# Designing a minibinder against a YigZ family protein

The target is a YigZ family protein from Bacteroidota, possibly a single domain of it.

Target sequence: MDHKDFFYTVGSLSKGLYKEKGSRFISFAMPVRDSDEAKSQIDKYRKIYHDARHHCYAYITGPEGEHSRSNDDGEPSGTAGGPIMSQIKLRDLTNTLVIVVRYFGGKLLGTAGLVNAYRSAAADALDKATVIKCILYNYYSISYPYNKTGQVMKILNEAHAKIVEQNFAGDCSLIAGIRQSLEVQTVNRLAEFPEIRVKSLENHEPKSFK

Starting binder sequence: MKKTFTISPSRVNGRTIINIEWEDGTKDQFPLSGPGKEFTEEDLEKARKALQEDEEAFKKFLAKLAEE

Backbone model:
Amino acid sequence: MDHKDFFYTVGSLSKGLYKEKGSRFISFAMPVRDSDEAKSQIDKYRKIYHDARHHCYAYITGPEGEHSRSNDDGEPSGTAGGPIMSQIKLRDLTNTLVIVVRYFGGKLLGTAGLVNAYRSAAADALDKATVIKCILYNYYSISYPYNKTGQVMKILNEAHAKIVEQNFAGDCSLIAGIRQSLEVQTVNRLAEFPEIRVKSLENHEPKSFK
Amino acid sequence: MKKTFTISPSRVNGRTIINIEWEDGTKDQFPLSGPGKEFTEEDLEKARKALQEDEEAFKKFLAKLAEE
Repeated sequence: MDHKDFFYTVGSLSKGLYKEKGSRFISFAMPVRDSDEAKSQIDKYRKIYHDARHHCYAYITGPEGEHSRSNDDGEPSGTAGGPIMSQIKLRDLTNTLVIVVRYFGGKLLGTAGLVNAYRSAAADALDKATVIKCILYNYYSISYPYNKTGQVMKILNEAHAKIVEQNFAGDCSLIAGIRQSLEVQTVNRLAEFPEIRVKSLENHEPKSFK
Repeated sequence: MKKTFTISPSRVNGRTIINIEWEDGTKDQFPLSGPGKEFTEEDLEKARKALQEDEEAFKKFLAKLAEE
């Protein structure tokens, strides 16, 4: 219904394994910021595991899962990429890439066996991953006279705003991150005081904070 | 030289999803956010042309569609 102002991602690289009929399915779940990083990681793992028969993958990127891609890499259509993708989606993750490399074991698994193997390998890597909740902020420059400090801080604290920097030389100013679900309410409360000036920093958010 | 693909819309839970299947079996999905706009035949043709240019043009087109 409404757009949420957070998403879940994996915190770091994790590794999984599934074996069947001599075949080994080695899986890697990792954070990626966008599709370019996902593609770069896929290329990297193709080089590292160049002797593997298949380098199948799936990823979802964007705070709302705006783009997903899957690939069977020579496995029968629908047997690898889709099963891997299903495990990412099941856990409500984005900014997540899962790669599964397969070493052939001499015996064929059939379509159902491949689907199960890729799903299980992906699940194993993802189950071992640390999951991080990422909150979406919009950033605002807030200027106010010193005698409004208490009111500004009260409003920001009640919104659990992220204060990035403050300046008290002369008139007071600060930069606050306000989570997107609370920004209208919080900005409106600040605007009830004519001495408080609020300016959105859209498209130019400060570096190095969350 | 040009990669071949099929592009099609689908709807899941009131959300339009743009599906791309490439000739090498790669599958992309782009769930559109925002109000449940219908994806017209004109929108589909524009999306196809943008993707034929490159992926960046395609993503820009989809971002424009998400605007009200």

Every structure here is a computer prediction, and each mutation's effect is inferred from those predictions rather than measured.

## The binder's third strand and second helix

What does R15E/K27M/E55Q do to the starting sequence?

It is predicted to weaken binding. On the binder's third strand, Met27 keeps the backbone hydrogen bonding that Lys27 makes with target Ser70. In the second helix, however, neutral Gln55 loses Glu55's salt bridge to target Lys39, and on the second strand Glu15 gives up Arg15's faint contact with target Glu64. Lost charge complementarity is a plausible cause.

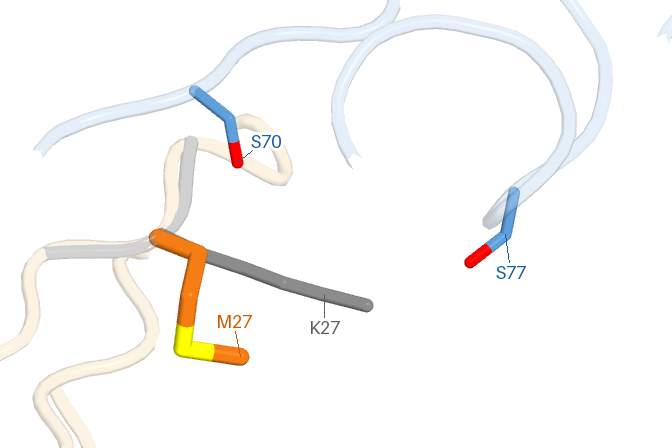
K27M near target Ser70 and Ser77, with the old side chain gray, the new one orange and target residues blue. Here and below, any dashes link polar atoms that lie close in one sampled model; the discussion ignores those that don't recur across predictions.

How does K27E/F30L/E55Y compare with the same parent sequence?

It scores far below it, and no reliable complex is predicted. In the parent, Phe30 rests against target His67 and Glu55 pairs with target Lys39. Leucine lacks the flat ring and tyrosine the charge, so either could matter, as could the charge reversal at 27.

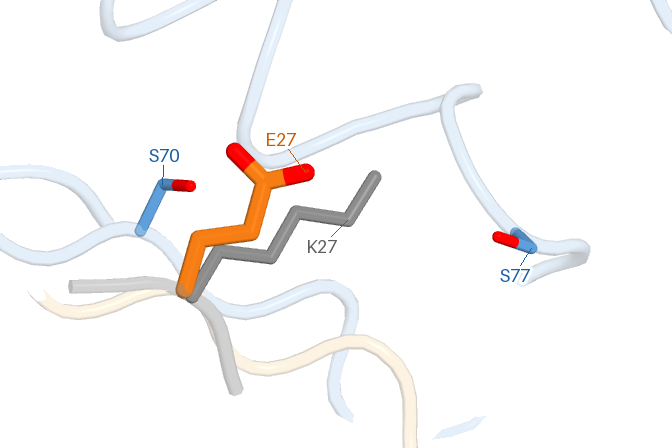
K27E beside target Ser70 and Ser77.

What follows from K27S/Q29T/P31I, all on the third strand?

These mutations are predicted to strengthen binding, and the mutant becomes the parent sequence. Ser27 and Thr29 keep the backbone hydrogen bonds to target Ser70 and Ser68, although Gln29's bond to target Lys89 disappears. Where Pro31 only packed against target Glu66, Ile31 bonds to it backbone to backbone. Proline has no amide hydrogen to donate, so replacing it may extend the strand pairing, though no mutant tests this alone. Binder Arg15 also gains a salt bridge to target Glu64, while Asp28 stops packing on target His67.

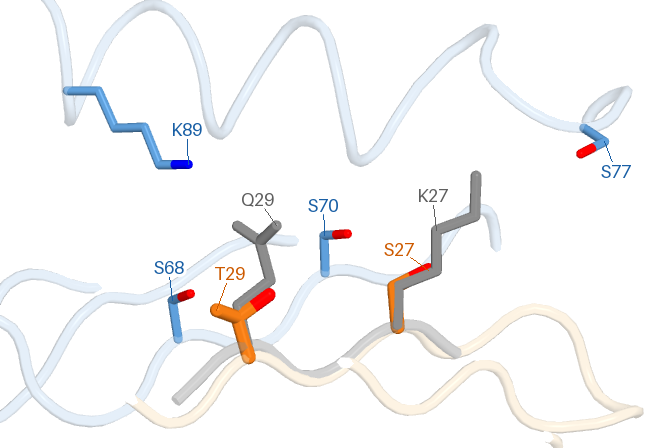
Q29T and K27S with target Ser68, Ser70, Ser77 and Lys89.

How does the new parent respond to D28S/I31E/E55R?

The mutant scores far below it, with no dependable pose. The parent's Asp28 hydrogen-bonds to target His67 and forms a salt bridge with Arg69, while its Glu55 now pairs with both Lys39 and Arg69. Removing one acid and reversing the other probably suits this basic patch poorly. Glu31 would also bring a like charge toward target Glu66.

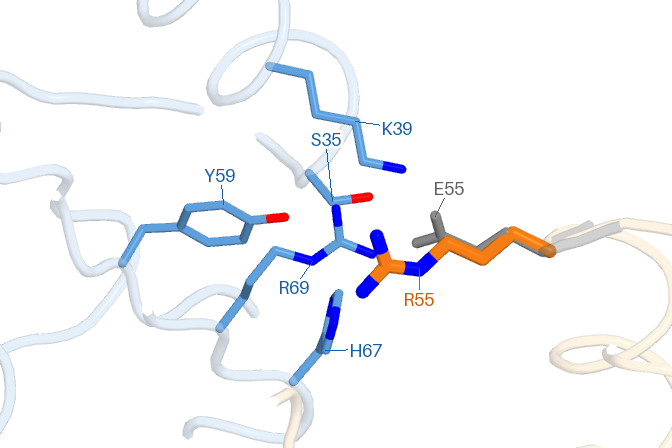
E55R, laid onto the parent's pose, with target Ser35, Lys39, Tyr59, His67 and Arg69.

What is the effect of G25Y/I31Y/E55V?

Predicted binding weakens greatly. Gly25, at the start of the third strand, only grazes target residues 70 to 72, whereas Tyr25 packs against Ser77. Tyr31 keeps the backbone bonding to target Glu66 and packs on it too. Val55, though, loses the salt bridges. That loss, or strain from replacing a flexible glycine, may outweigh the added packing.

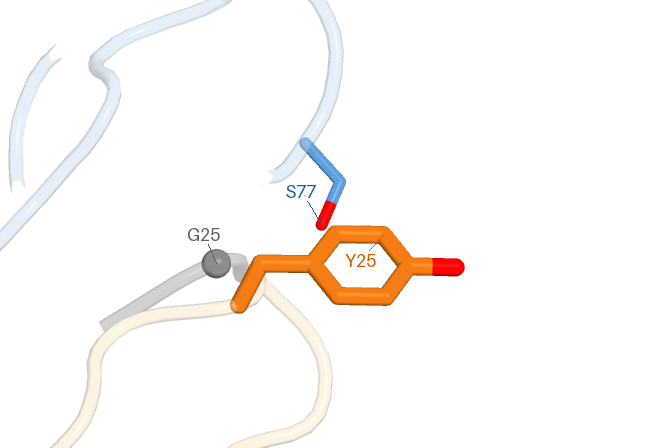
G25Y next to target Ser77.

## The third strand and its surroundings

Where does P9A/T26A/E38K rank?

It scores about level with the parent sequence, which is retained. Binder positions 9, on the first strand, and 38, in a loop, make no lasting target contact before or after. Thr26 packs on target Arg69 and hydrogen-bonds to Asn71, while Ala26 simply packs on Asn71. Binder Glu55 also loses its bridge to Arg69, and binder Lys3 comes near that like charge. The threonine's hydroxyl appears dispensable.

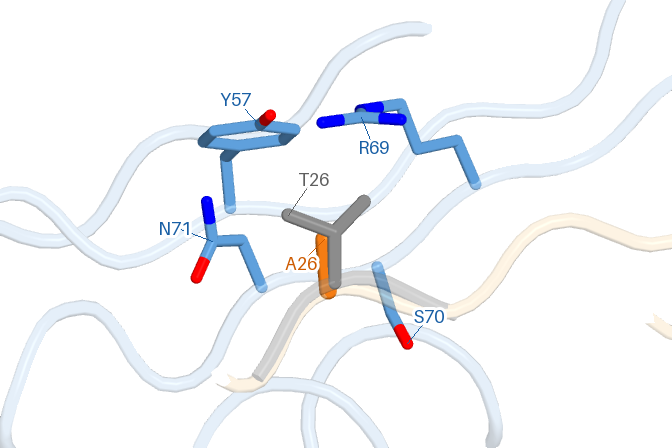
T26A among target Tyr57, Arg69, Ser70 and Asn71.

What happens with S27K/F30T/E55L?

Binding is predicted to weaken sharply, and the binder has no reliable placement. Lysine at 27 was compatible with backbone bonding to target Ser70 in the starting sequence. Suspicion therefore falls more on Thr30, which offers target His67 no ring, and Leu55, which cannot form salt bridges.

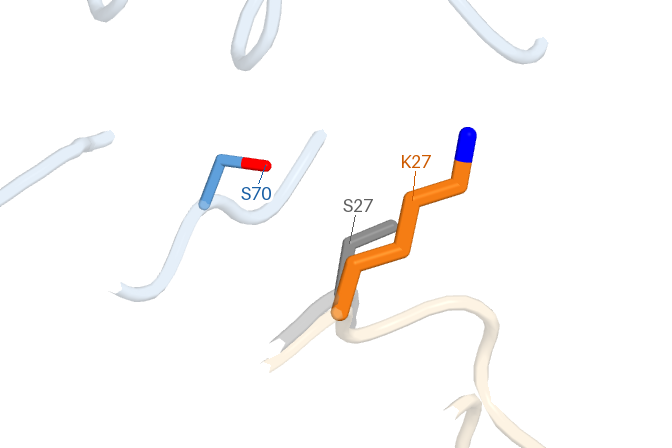
S27K beside target Ser70.

How do the consecutive mutations T26K/S27Y/D28R fare?

Together they score far below the parent, without a trustworthy complex. The parent's Thr26 and Asp28 both touch target Arg69, so the mutant would present positive charges to an arginine while giving up a salt bridge. Repulsion is a reasonable inference, though the bulk of Tyr27 may contribute.

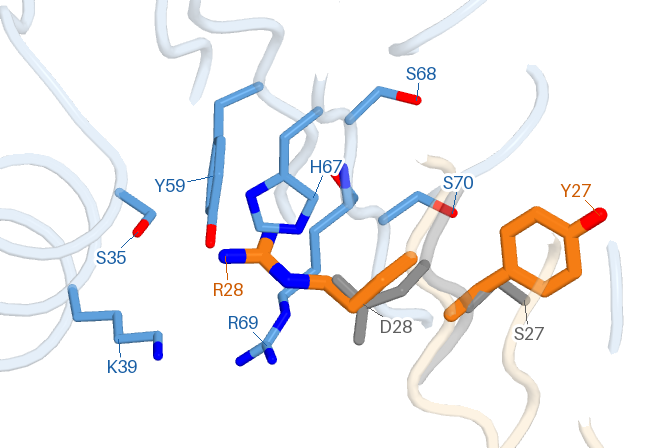
D28R and S27Y, laid onto the parent's pose, with target residues including His67, Arg69 and Ser70.

What comes of R15E/F30L/E55K?

The prediction is much weaker binding, with no settled pose. Judging from the parent, Glu15 would face the acidic target Glu64, and Lys55 the basic Lys39 and Arg69, turning attractions into repulsions. The ring that meets target His67 is gone as well, so the causes cannot be separated.

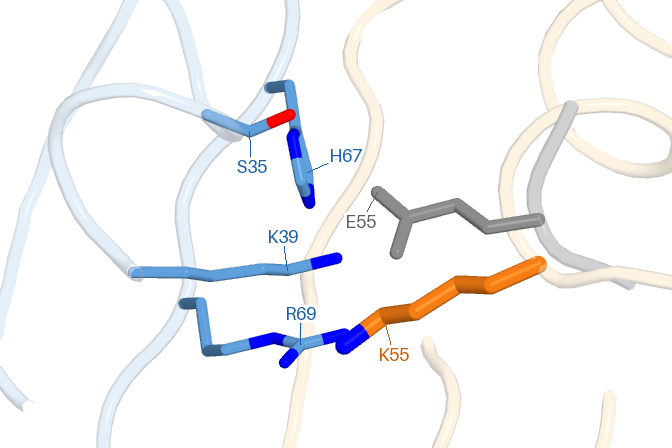
E55K, laid onto the parent's pose, with target Ser35, Lys39, His67 and Arg69.

How does R15Q/D28S/F30I compare?

It falls far below the parent sequence, and its placement is uncertain. No charge is reversed, but neutral Gln15 and Ser28 cannot reproduce the salt bridges to target Glu64 and Arg69, and Ile30 replaces the ring beside His67. Keeping binder Glu55 is not enough to preserve the predicted complex.

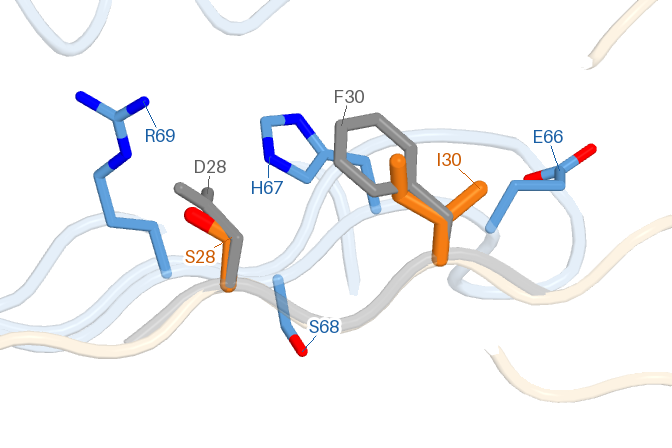
D28S and F30I, laid onto the parent's pose, with target Glu66, His67, Ser68 and Arg69.

What does T26A/S33P/L65I do?

It scores above the parent sequence and takes its place. Ala26 again trades threonine's contacts for packing on target Asn71. Binder positions 33, in a loop, and 65, in the second helix, have no steady target contact in either form. Elsewhere, Ile31 now packs on target Glu66, and Glu55 gains a hydrogen bond to target Ser35 while losing its bridge to Arg69.

T26A brought no gain with its earlier companions, so it cannot simply take the credit. Pro33 may stiffen the loop after the strand, but the contacts do not settle this.

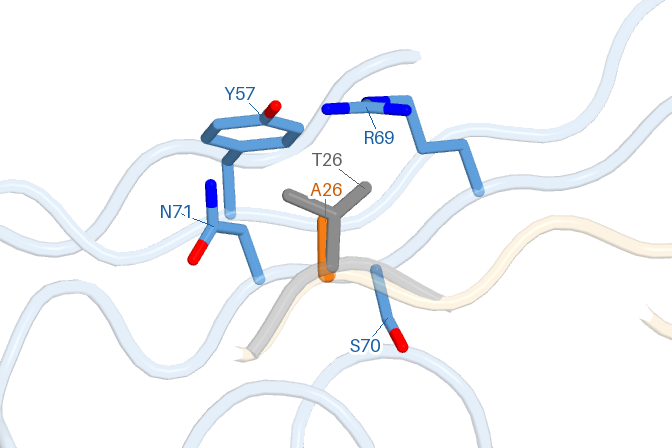
T26A with target Tyr57, Arg69, Ser70 and Asn71.

## Side chains along the binder's sheet

How does this parent respond to R11Y/A26E/T29I?

Predicted binding drops steeply. Glu26 keeps alanine's packing on target Asn71 and adds hydrogen bonds to Tyr57 and Asn71 and a salt bridge to Arg69. Ile29 retains the backbone bonding to target Ser68, and position 11, on the first strand, stays out of steady contact. Binder Lys3 approaches the like charge of Arg69, but that also occurred in a mutant with an unchanged score. The contacts leave this drop unexplained, and adding them is no guarantee of improvement.

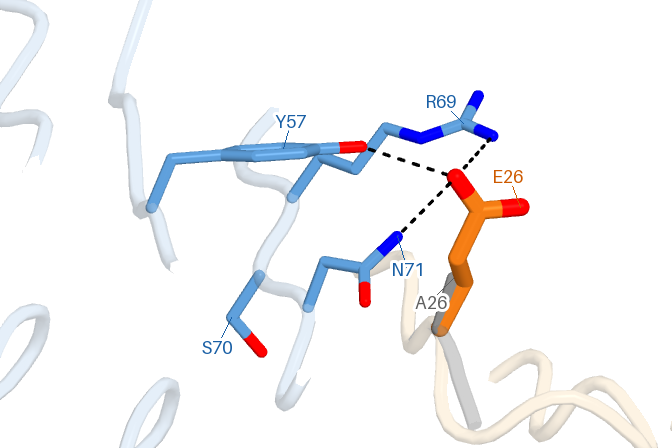
A26E among target Tyr57, Arg69, Ser70 and Asn71.

What is the result of R15A/D28Y/F30L?

The mutant scores far below the parent and yields no convincing complex. Ala15 cannot pair with target Glu64, Tyr28 puts an uncharged ring where an acid met Arg69, and Leu30 removes the ring beside His67. A new aromatic residue at 28 does not appear to make up for these losses.

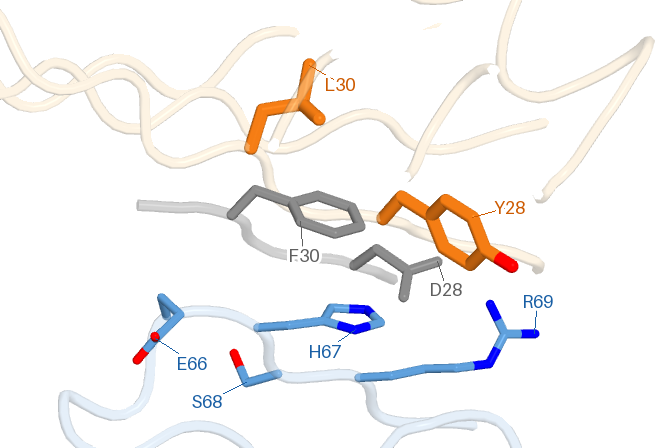
D28Y and F30L, laid onto the parent's pose, with target Glu66, His67, Ser68 and Arg69.

What about D24E/D28E/F30V, which preserves every charge?

It is predicted to weaken binding greatly. Loop residue 24 still only brushes the target. Glu28 keeps the aspartate's contacts with target His67 and Arg69, and Val30 still packs on His67. However, binder Glu55 and Lys59 lose their hydrogen bonds to target Ser35, with Lys59 pairing with target Asp36 instead. The longer acid or smaller hydrophobic side chain may shift how the helix sits.

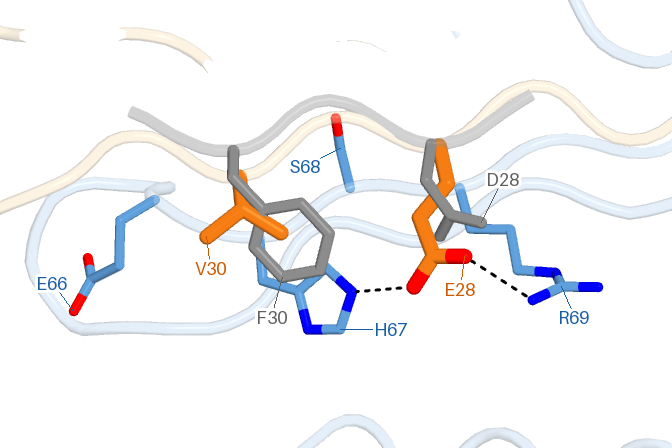
D28E and F30V with target Glu66, His67, Ser68 and Arg69.

How does R15K/W22Y/S27W fare?

It scores below the parent sequence. Trp27 maintains the backbone bonding to target Ser70, and Tyr22, on the second strand, grazes target Arg69 as Trp22 did. Lys15 keeps the positive charge but loses the salt bridge to target Glu64, perhaps because it lacks arginine's reach and broad bonding tip. Binder Glu55 also loses its bond to target Ser35.

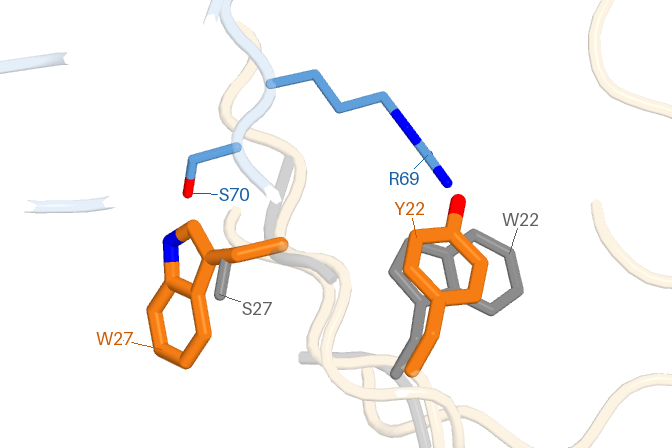
S27W and W22Y near target Arg69 and Ser70.

## The interface as a whole

The best design carries T26A/K27S/Q29T/P31I/S33P/L65I. It scores far above the starting sequence, and its interface is predicted with confidence.

Final binder sequence: MKKTFTISPSRVNGRTIINIEWEDGASDTFILPGPGKEFTEEDLEKARKALQEDEEAFKKFLAKIAEE

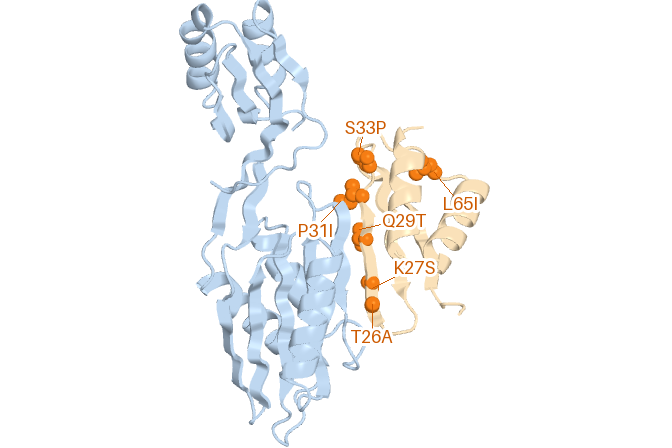
The final complex, with the target pale blue, the binder pale orange and side chains that differ from the start as orange spheres.

The predictions favor a binder strand that pairs with the target's strand, with binder positions 27, 29 and 31 bonding to the backbones of Ser70, Ser68 and Glu66. Serine, threonine and isoleucine fill these positions in the best design, and proline at 31 is probably best avoided. Alanine suffices at 26, against target Asn71.

They also favor a short acid, Asp28, toward target His67 and Arg69, and an aromatic ring, Phe30, against His67. On either side, binder Arg15 pairs with target Glu64, while binder Glu55 and Lys59 hydrogen-bond to target Ser35. Every mutant that alters position 15, 28, 30 or 55 scores lower, although none does so in isolation. The modelled results argue against positive charges facing target Arg69 or Lys39, an acid facing Glu64, and smaller, non-aromatic side chains at binder position 30.